Mutating a nanobody against a DNA primase

The target is DNA primase from Oscillospiraceae, possibly a single domain of it.

Target sequence: MYRHYPEELIEEIRISNDILSVVGEYVKLERKGKNYFGLCPFHSEKTPSFSVDPSKQLYYCFGCGKGGSVIQFVMDAENLDYIEAIKLLAERARIQLPEGSSEEERNIARKSRSF

Starting nanobody, numbered sequentially along the chain: EVQLQESGGGLVQAGGSLRLSCAASGRTSLILAVGWFRQAPGKEREFVAEINLYPGRTYYADSVKGRFTISRDNAKNTVYLQMNSLKPEDTAVYYCAAKSIDYPEYGYWGQGTQVTVSS

Modelled complex:
Amino acid sequence: MYRHYPEELIEEIRISNDILSVVGEYVKLERKGKNYFGLCPFHSEKTPSFSVDPSKQLYYCFGCGKGGSVIQFVMDAENLDYIEAIKLLAERARIQLPEGSSEEERNIARKSRSF
Amino acid sequence: EVQLQESGGGLVQAGGSLRLSCAASGRTSLILAVGWFRQAPGKEREFVAEINLYPGRTYYADSVKGRFTISRDNAKNTVYLQMNSLKPEDTAVYYCAAKSIDYPEYGYWGQGTQVTVSS
């Protein structure tokens, strides 16, 4: 696996960004049993097929098949690559990253304002 | 860290069947999806099948739909590819690969297992 950051740091960033909190900024979620449902932000539909499981911290859309953790969600919702998504989530959780490129930091900040 | 090991490849006559296994070890609780890919000599690696472990949904390339079935055994941390009605064009090295909760691309790969379908 090729990454810029240690696995433990990535895991910390992921678990510090509650998926209901993050997804809820994009999708109106309603609780149904132990899961939450809404209209998928990634394809057009009239019937809610977008599911969030807070105990697993995962989402899945039964309509279009997109799913994953909060990292994948932010990548898709903000059209970010992996490193950009990690930096955005780290900033959101106030987690300091090892030294990064100034260009990449400016790029993430710009996209966070459009968020 | 996730390690993947394929097994079950071999030589089989056209029309026959073969079951490949992909055993996962390491931090297997982080795995979100397992896929099978194949590469024939001189060709690019191509997608064959995928299973999302949560909720268990499966996807297939058009060329194998109806003939191949991907499945899982969570107790053994193993994903299977059942290949039926095999054709000579299915001959390839088959790789299993995994996506994790922390790495949404296929970032973990097995060593590959050879499948040869004779006419």
């Amino acid at each position: 696996m090729y990454r810029h950051y240690p696995e433990e740091l990535i895991e910390e960033i992921r678990i510090s960004n509650d998926i209901l909190s993050v997804v809820g900024e994009y999708v109106k979620l309603e609780r149904k049993g132990k899961n939450y449902f809404g209209l998928c932000p990634f394809h057009s539909e009239k019937t809610p097929s977008f599911s969030v499981d807070p105990s697993k911290q995962l989402y899945y859309c039964f309509g279009c098949g997109k799913g994953g953790s909060v990292i994948q969600f932010v990548m898709d919702a903000e059209n970010l690559d992996y490193i950009e998504a990690i930096k955005l989530l780290a900033e959101r959780a106030r987690i300091q990253l090892p030294e990064g490129s100034s260009e990449e930091e400016r790029n993430i900040a710009r996209k966070s304002r459009s968020f | 860290e996730v390690q993947l090991q394929e097994s079950g490849g071999g030589l089989v006559q056209a029309g026959g069947s073969l079951r490949l296994s992909c055993a996962a070890s390491g931090r297997t609780s982080l795995i979100l999806a397992v896929g099978w890919f194949r590469q024939a000599p001189g060709k690019e690696r191509e997608f064959v099948a995928e299973i999302n472990l949560y909720p268990g949904r499966t996807y297939y390339a058009d060329s194998v739909k109806g003939r191949f079935t991907i499945s899982r055994d969570n107790a053994k941390n193993t994903v299977y590819l059942q290949m039926n009605s095999l054709k000579p064009e299915d001959t390839a090295v088959y790789y299993c690969a995994a996506k994790s909760i922390d790495y949404p691309e296929y970032g973990y790969w097995g060593q590959g297992t050879q499948v040869t379908v004779s006419s």

Every structure and outcome here is computed, and none rests on a binding measurement.

Problem: The starting nanobody is the first incumbent, the design to beat. Classify its P55G/Y103S variant as affinity-enhancing, affinity-reducing or neutral in prediction.

Solution: Predicted to be affinity-reducing. In the binder's CDR2, P55 rests against target Y60 and F62, while Y103 in CDR3 lies against target M1, R3 and Y82. Glycine and serine keep only faint contact, probably because they are too small to cover these surfaces. The incumbent stays.

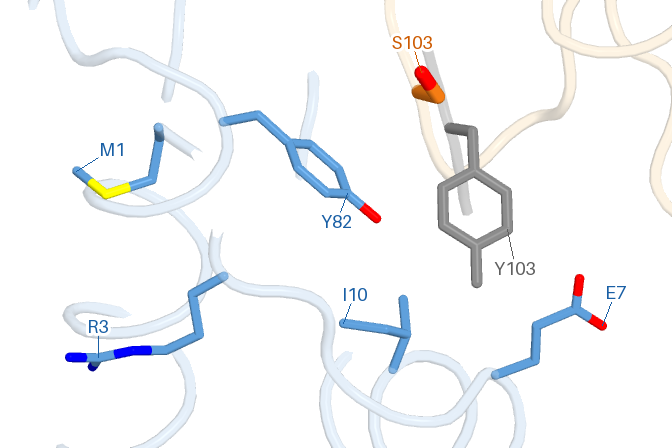
Y103S near target M1, R3 and Y82, with the old side chain gray, the new one orange and target residues blue. Only one of the repeated predictions is pictured each time, with dashes for its possible hydrogen bonds; the text follows the consensus of the predictions, so the two can differ.

Problem: How does N52R/Y103V affect the computed thermodynamic favourability of binding?

Solution: It drops sharply. Binder N52, in CDR2, only grazes target Y60, and valine removes the ring that Y103 lays against target Y82. The variant has no reliable modelled pose, so neither mutation can be singled out. Both are discarded.

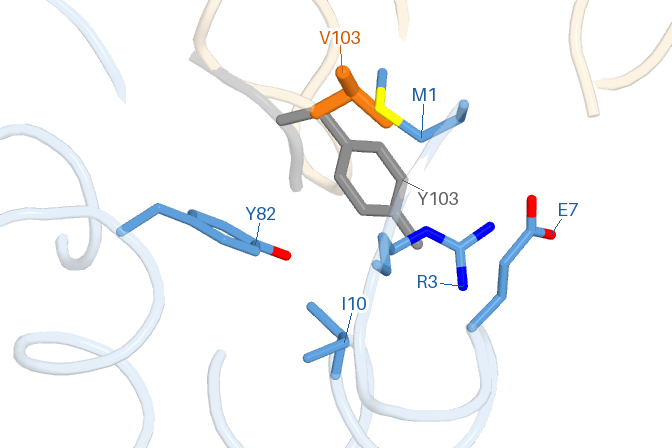
Y103V, overlaid on the earlier pose, near target M1, R3 and Y82.

Problem: Is the G107D variant predicted to bind less well than the incumbent?

Solution: No, about as well. Glycine at this CDR3 position hardly reaches target M1, whereas aspartate forms a salt bridge with target R3. However, binder L32 loses contact with target G68, and binder R57 loses its hydrogen bond to the backbone of target F62. Gains and losses may cancel, and the incumbent stands.

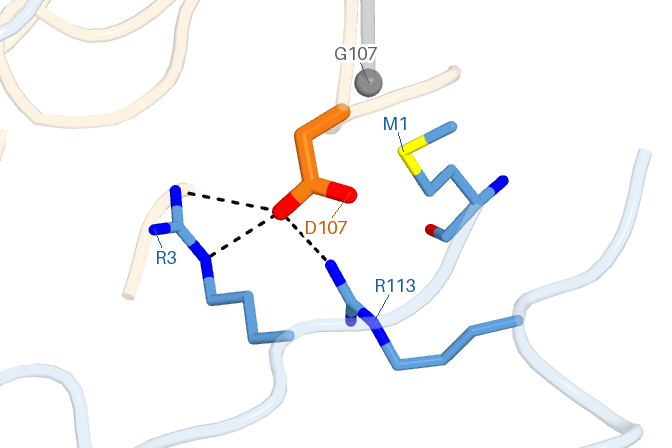
G107D near target M1, R3 and R113.

Problem: Classify the predicted effect of S100D on affinity.

Solution: Affinity-enhancing. Serine at this CDR3 position has no steady contact, and aspartate only brushes target R3 and Q72, although its charge suits the arginine. The benefit may be indirect: binder I101 gains backbone hydrogen bonds to target S69 and Q72, and binder R27 gains a salt bridge with target E7, while a few other contacts lapse. This variant becomes the incumbent.

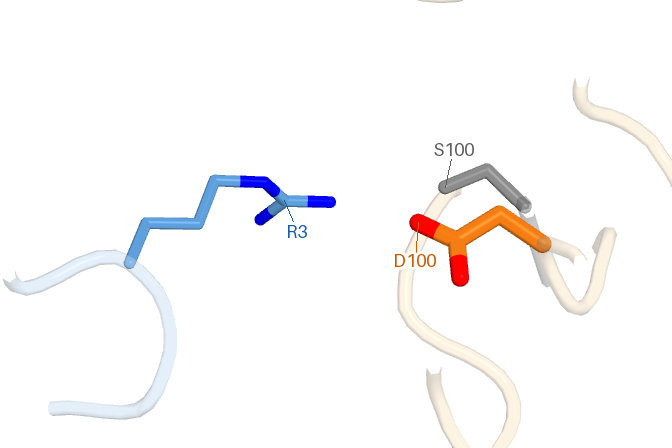
S100D beside target R3.

Problem: What does L30Y/Y103F do to the computed favourability of binding?

Solution: It lowers it. At CDR1 position 30, tyrosine, like leucine, only skims the target near R14. Binder F103 still meets target Y82, but the backbone hydrogen bond from Y103 to target Q72 is gone. The pose shifts and binder I101 loses the bonds it has just gained, which may explain the decline. Neither mutation is kept.

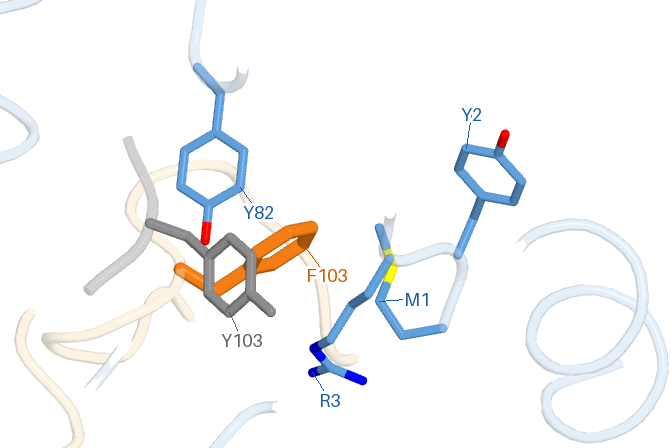
Y103F near target M1, Y2, R3 and Y82, with the old binder overlaid on the new pose.

Problem: Is the I101Q variant expected to bind less well than the incumbent?

Solution: Yes, far less well. In CDR3, I101 packs against target R14, L58 and S69. Glutamine keeps the L58 and S69 contacts but loses R14 and the backbone hydrogen bond to target Q72. A branched hydrophobic side chain seems to fit here better than a flexible polar one, and isoleucine stays.

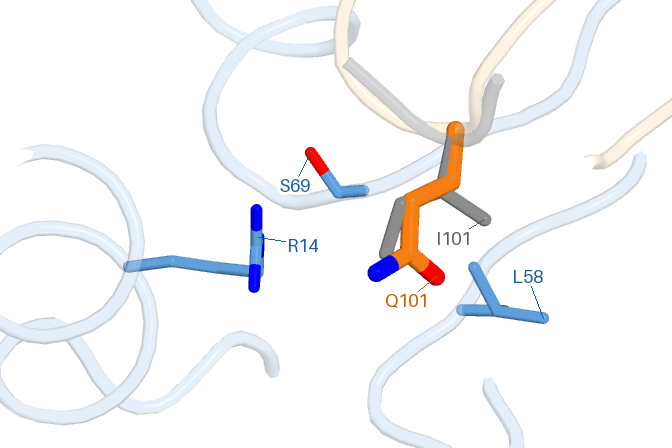
I101Q among target R14, L58 and S69.

Problem: Is R27M predicted to be affinity-enhancing, affinity-reducing or neutral?

Solution: Strongly affinity-reducing. Binder R27, in CDR1, forms salt bridges with E7 and E11 on a target helix. Methionine is long but uncharged, and the variant yields no dependable pose. The positive charge appears important, and R27 remains.

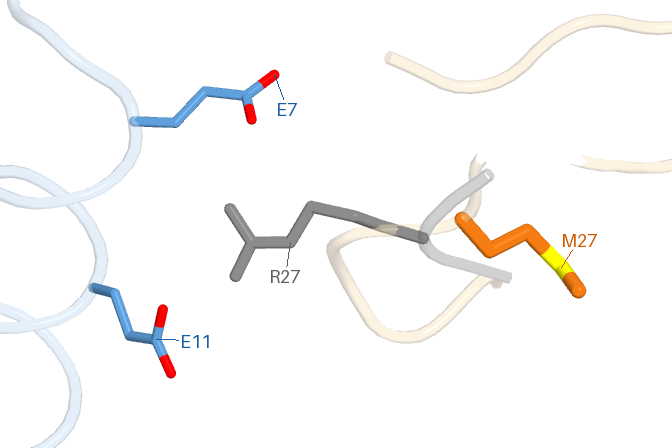
R27M, overlaid on the earlier pose, near target E7 and E11.

Problem: How does the modelled favourability of binding respond to I101Q/Y103E?

Solution: It falls steeply. I101Q is already costly alone, and Y103E puts a charge where a ring meets target Y2 and Y82. With no trustworthy pose, the glutamate's share is unclear. The incumbent is unchanged.

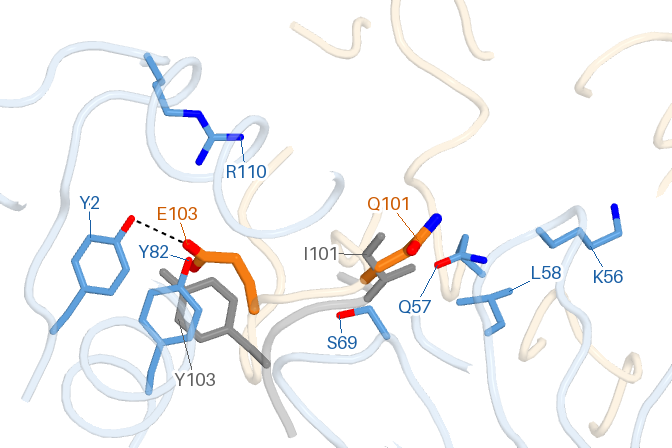
I101Q/Y103E with target Y2, L58, S69 and Y82.

Problem: Is the L30F/Y103W variant predicted to bind less well than the incumbent?

Solution: Yes, by a wide margin. Binder L30 scarcely reaches target R14, while binder Y103 already fits against target Y2 and Y82. The bulkier replacements may crowd the interface, but no reliable pose emerges to confirm this. Both are dropped.

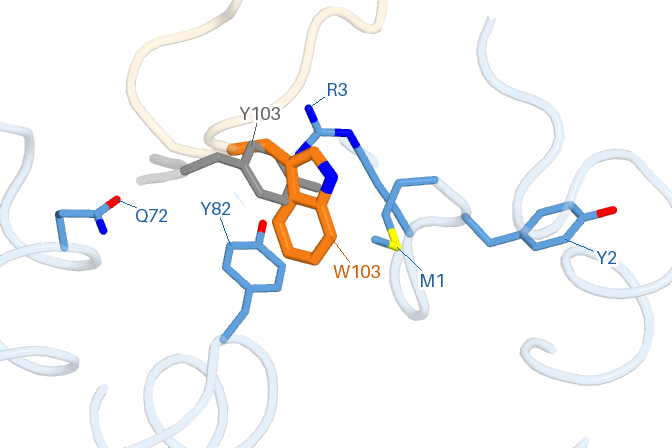
Y103W near target Y2, R3, Q72 and Y82.

Problem: Classify Y54W/G107D by its predicted effect on affinity.

Solution: Affinity-enhancing. In CDR2, Y54 touches target K56, L58 and Y60. The broader tryptophan keeps these and adds target S51, D53 and Y59, covering more of the strand surface. Binder D107 now touches target M1. Since G107D alone is neutral in an earlier step, tryptophan is the likelier contributor, though it is never tested alone. Both mutations join S100D in the new incumbent.

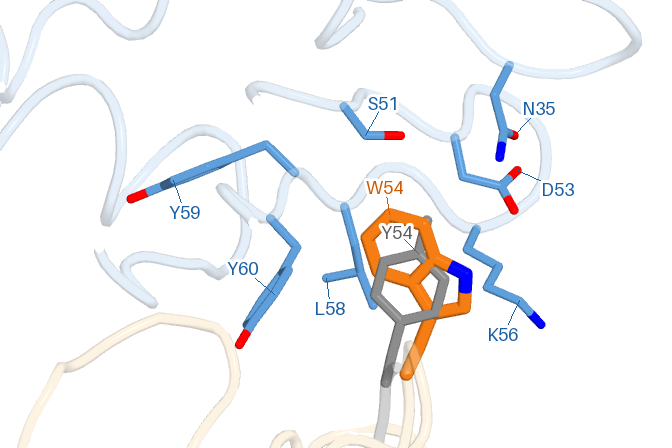
Y54W against target S51, D53, K56, L58, Y59 and Y60.

Problem: How is the computed favourability of binding affected by W54L/Y103L?

Solution: It goes down. Leucine at binder position 54 retains only target L58 from the broad tryptophan footprint. Binder L103 preserves the contact with target Y82 and the backbone hydrogen bond to Q72. This suggests that the loss lies mainly at position 54, and the incumbent holds.

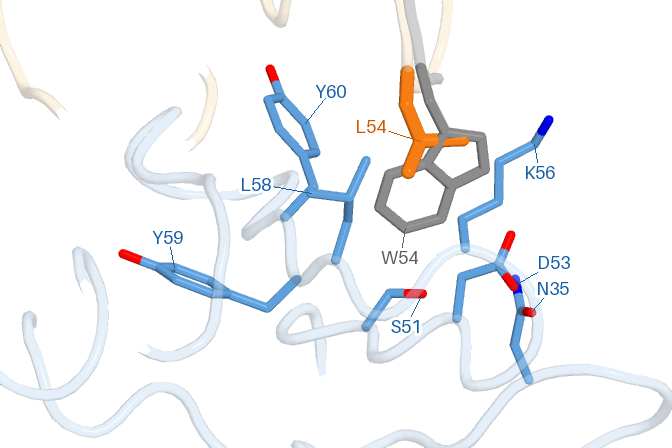
W54L near target S51, D53, K56, L58 and Y60.

Problem: Is the P104E/D107E variant expected to bind less well than the incumbent?

Solution: Yes, much less well. In CDR3, P104 lightly touches target Q72 and M75, and D107 rests on target M1. The variant has no credible pose. Losing proline may loosen the loop, and glutamate is a poor partner for methionine, but the two mutations cannot be separated. Neither is retained.

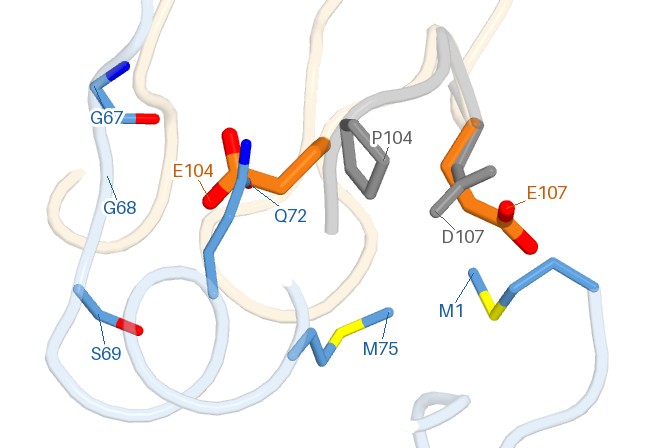
P104E/D107E, overlaid on the earlier pose, near target M1, Q72 and M75.

Problem: Classify N52Y/Y59N as affinity-enhancing, affinity-reducing or neutral in prediction.

Solution: Predicted to be affinity-enhancing. In CDR2, Y52 packs against target Y60, which asparagine only grazed, and binder P104 regains contact with target M75. Binder N59 makes no steady contact, and the hydrogen bonds from binder Y59 and R57 to target Y60 disappear. Aromatic packing plausibly outweighs them, although neither mutation is isolated. Both enter the incumbent.

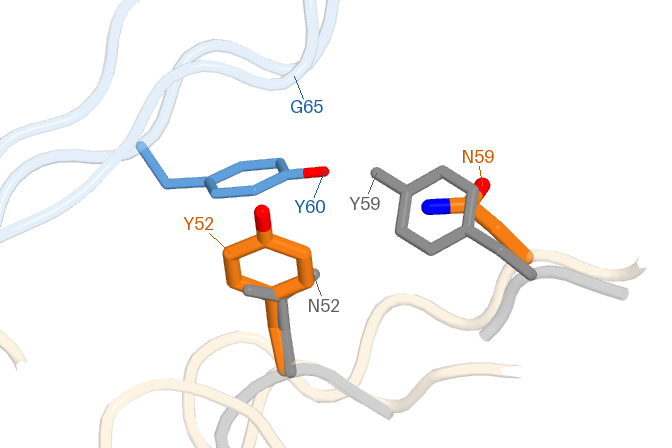
N52Y/Y59N near target Y60 and G65.

Problem: What happens to the modelled favourability of binding with Y52W/P104Y?

Solution: It drops a long way. Binder Y52 sits against target Y60, and binder P104 against target Q72 and M75. Both replacements are larger and may not fit, but without a dependable pose the cause stays uncertain. The incumbent remains.

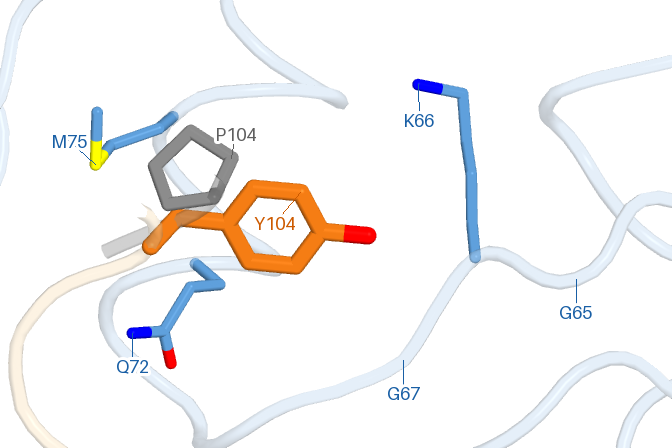
P104Y near target G67, Q72 and M75.

Problem: Is the P55F/Y103E variant predicted to bind less well than the incumbent?

Solution: Yes, far less well, and no reliable pose is found. Phenylalanine replaces the compact proline beside target Y60 and F62, while glutamate replaces the ring against target Y2, M75 and Y82. Altered CDR2 shape and a charge on a largely nonpolar patch are both possible causes. The pair is discarded.

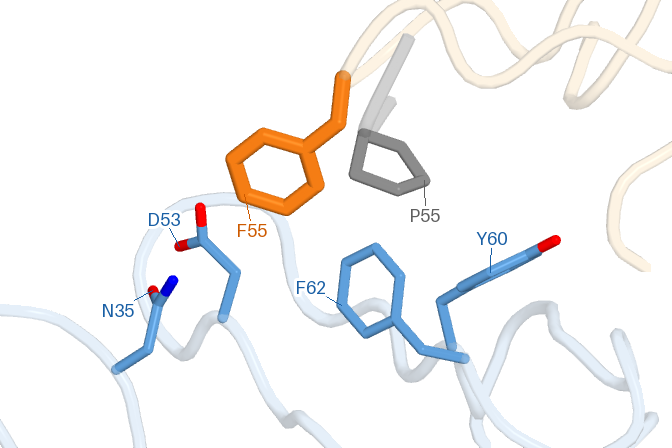
P55F, overlaid on the earlier pose, near target Y60 and F62.

Problem: Classify the expected effect of L32Y/Y52A on affinity.

Solution: Strongly affinity-reducing. In CDR1, L32 packs against target L58 and G68, whereas tyrosine leaves L58 for target Y60, G67 and G68. Binder A52 hardly reaches target Y60, and binder E1 comes close to the like-charged target E7. These changes probably outweigh a new salt bridge between binder D107 and target R3. The incumbent stays.

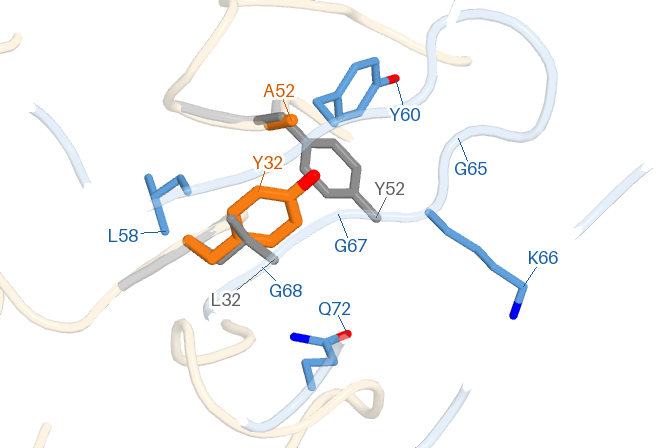
L32Y/Y52A near target L58, Y60, G67 and G68.

Problem: How does L30V/L32T affect the computed favourability of binding?

Solution: It falls sharply. Binder V30 loses leucine's faint contact with target R14, and the smaller, polar T32 keeps target L58 but not G68. The pose shifts, breaking hydrogen bonds from binder R57 and I101 to the backbones of target F62 and S69. New contacts from binder D102 apparently do not compensate, and both leucines stay.

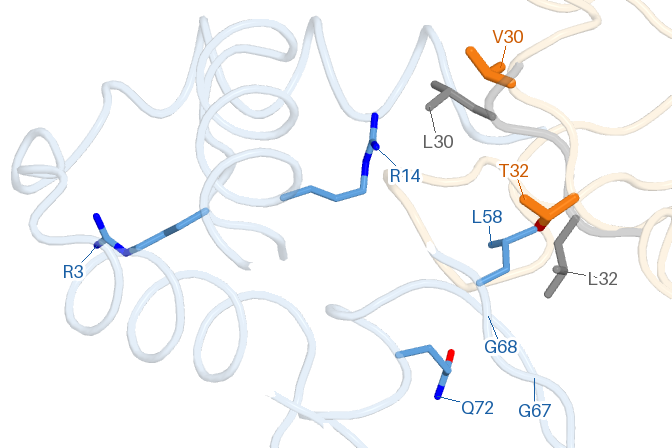
L30V/L32T near target R14, L58 and G68.

Problem: Is the D102I/P104S variant expected to bind less well than the incumbent?

Solution: Yes, much less well. In CDR3, D102 forms a salt bridge with target R14 and a hydrogen bond with target S69. Isoleucine loses both, touching target I10 and Y82 instead, while binder S104 keeps target Q72 but loses M75. The pose moves, and binder R27 loses its salt bridge with target E11. Lost charge pairing is a likely contributor, and neither mutation is kept.

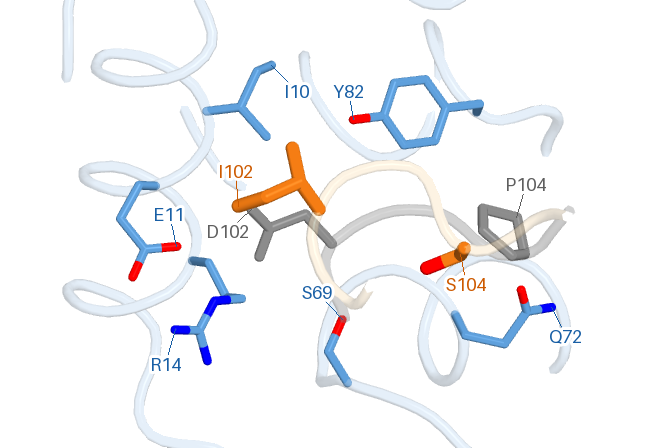
D102I/P104S near target I10, R14, S69 and Q72, with the old binder overlaid on the new pose.

The best design overall carries N52Y/Y54W/Y59N/S100D/G107D. It is predicted to bind far better than the starting nanobody, with a confidently modelled interface.

Final sequence: EVQLQESGGGLVQAGGSLRLSCAASGRTSLILAVGWFRQAPGKEREFVAEIYLWPGRTNYADSVKGRFTISRDNAKNTVYLQMNSLKPEDTAVYYCAAKDIDYPEYDYWGQGTQVTVSS

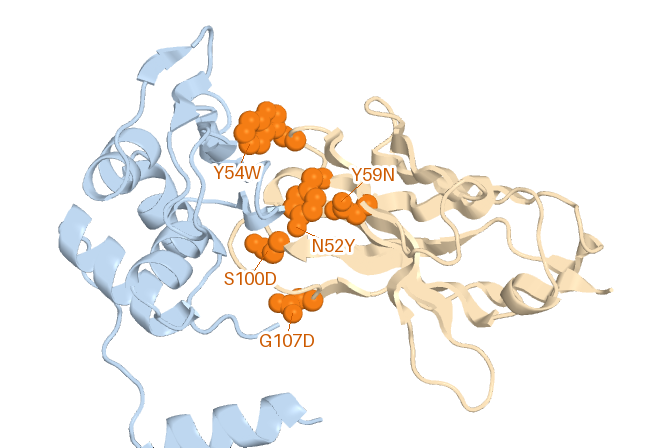
The final complex, with the target pale blue, the binder pale orange and the mutated side chains as orange spheres.

Against this target, the predictions favor complementary charges at one part of the interface: binder R27 facing target E7 and E11, binder D102 facing target R14, and binder D100 near target R3. On the target's strand surface around L58 and Y60, they favor tryptophan at binder position 54 and tyrosine at 52, supported by the nonpolar L32 and compact P55. In CDR3, they favor hydrophobic I101, with its backbone bonded to target S69 and Q72, followed by tyrosine at 103 against target Y82 and proline at 104 against target M75.

The predictions argue against removing the charge at binder position 27 or putting glutamine at 101. They also disfavor shrinking 54 and replacing L32, P55, D102, Y103 or P104, though that evidence comes only from paired mutations. Neither extra bulk nor an extra salt bridge is enough to ensure a predicted gain, particularly when existing contacts are lost.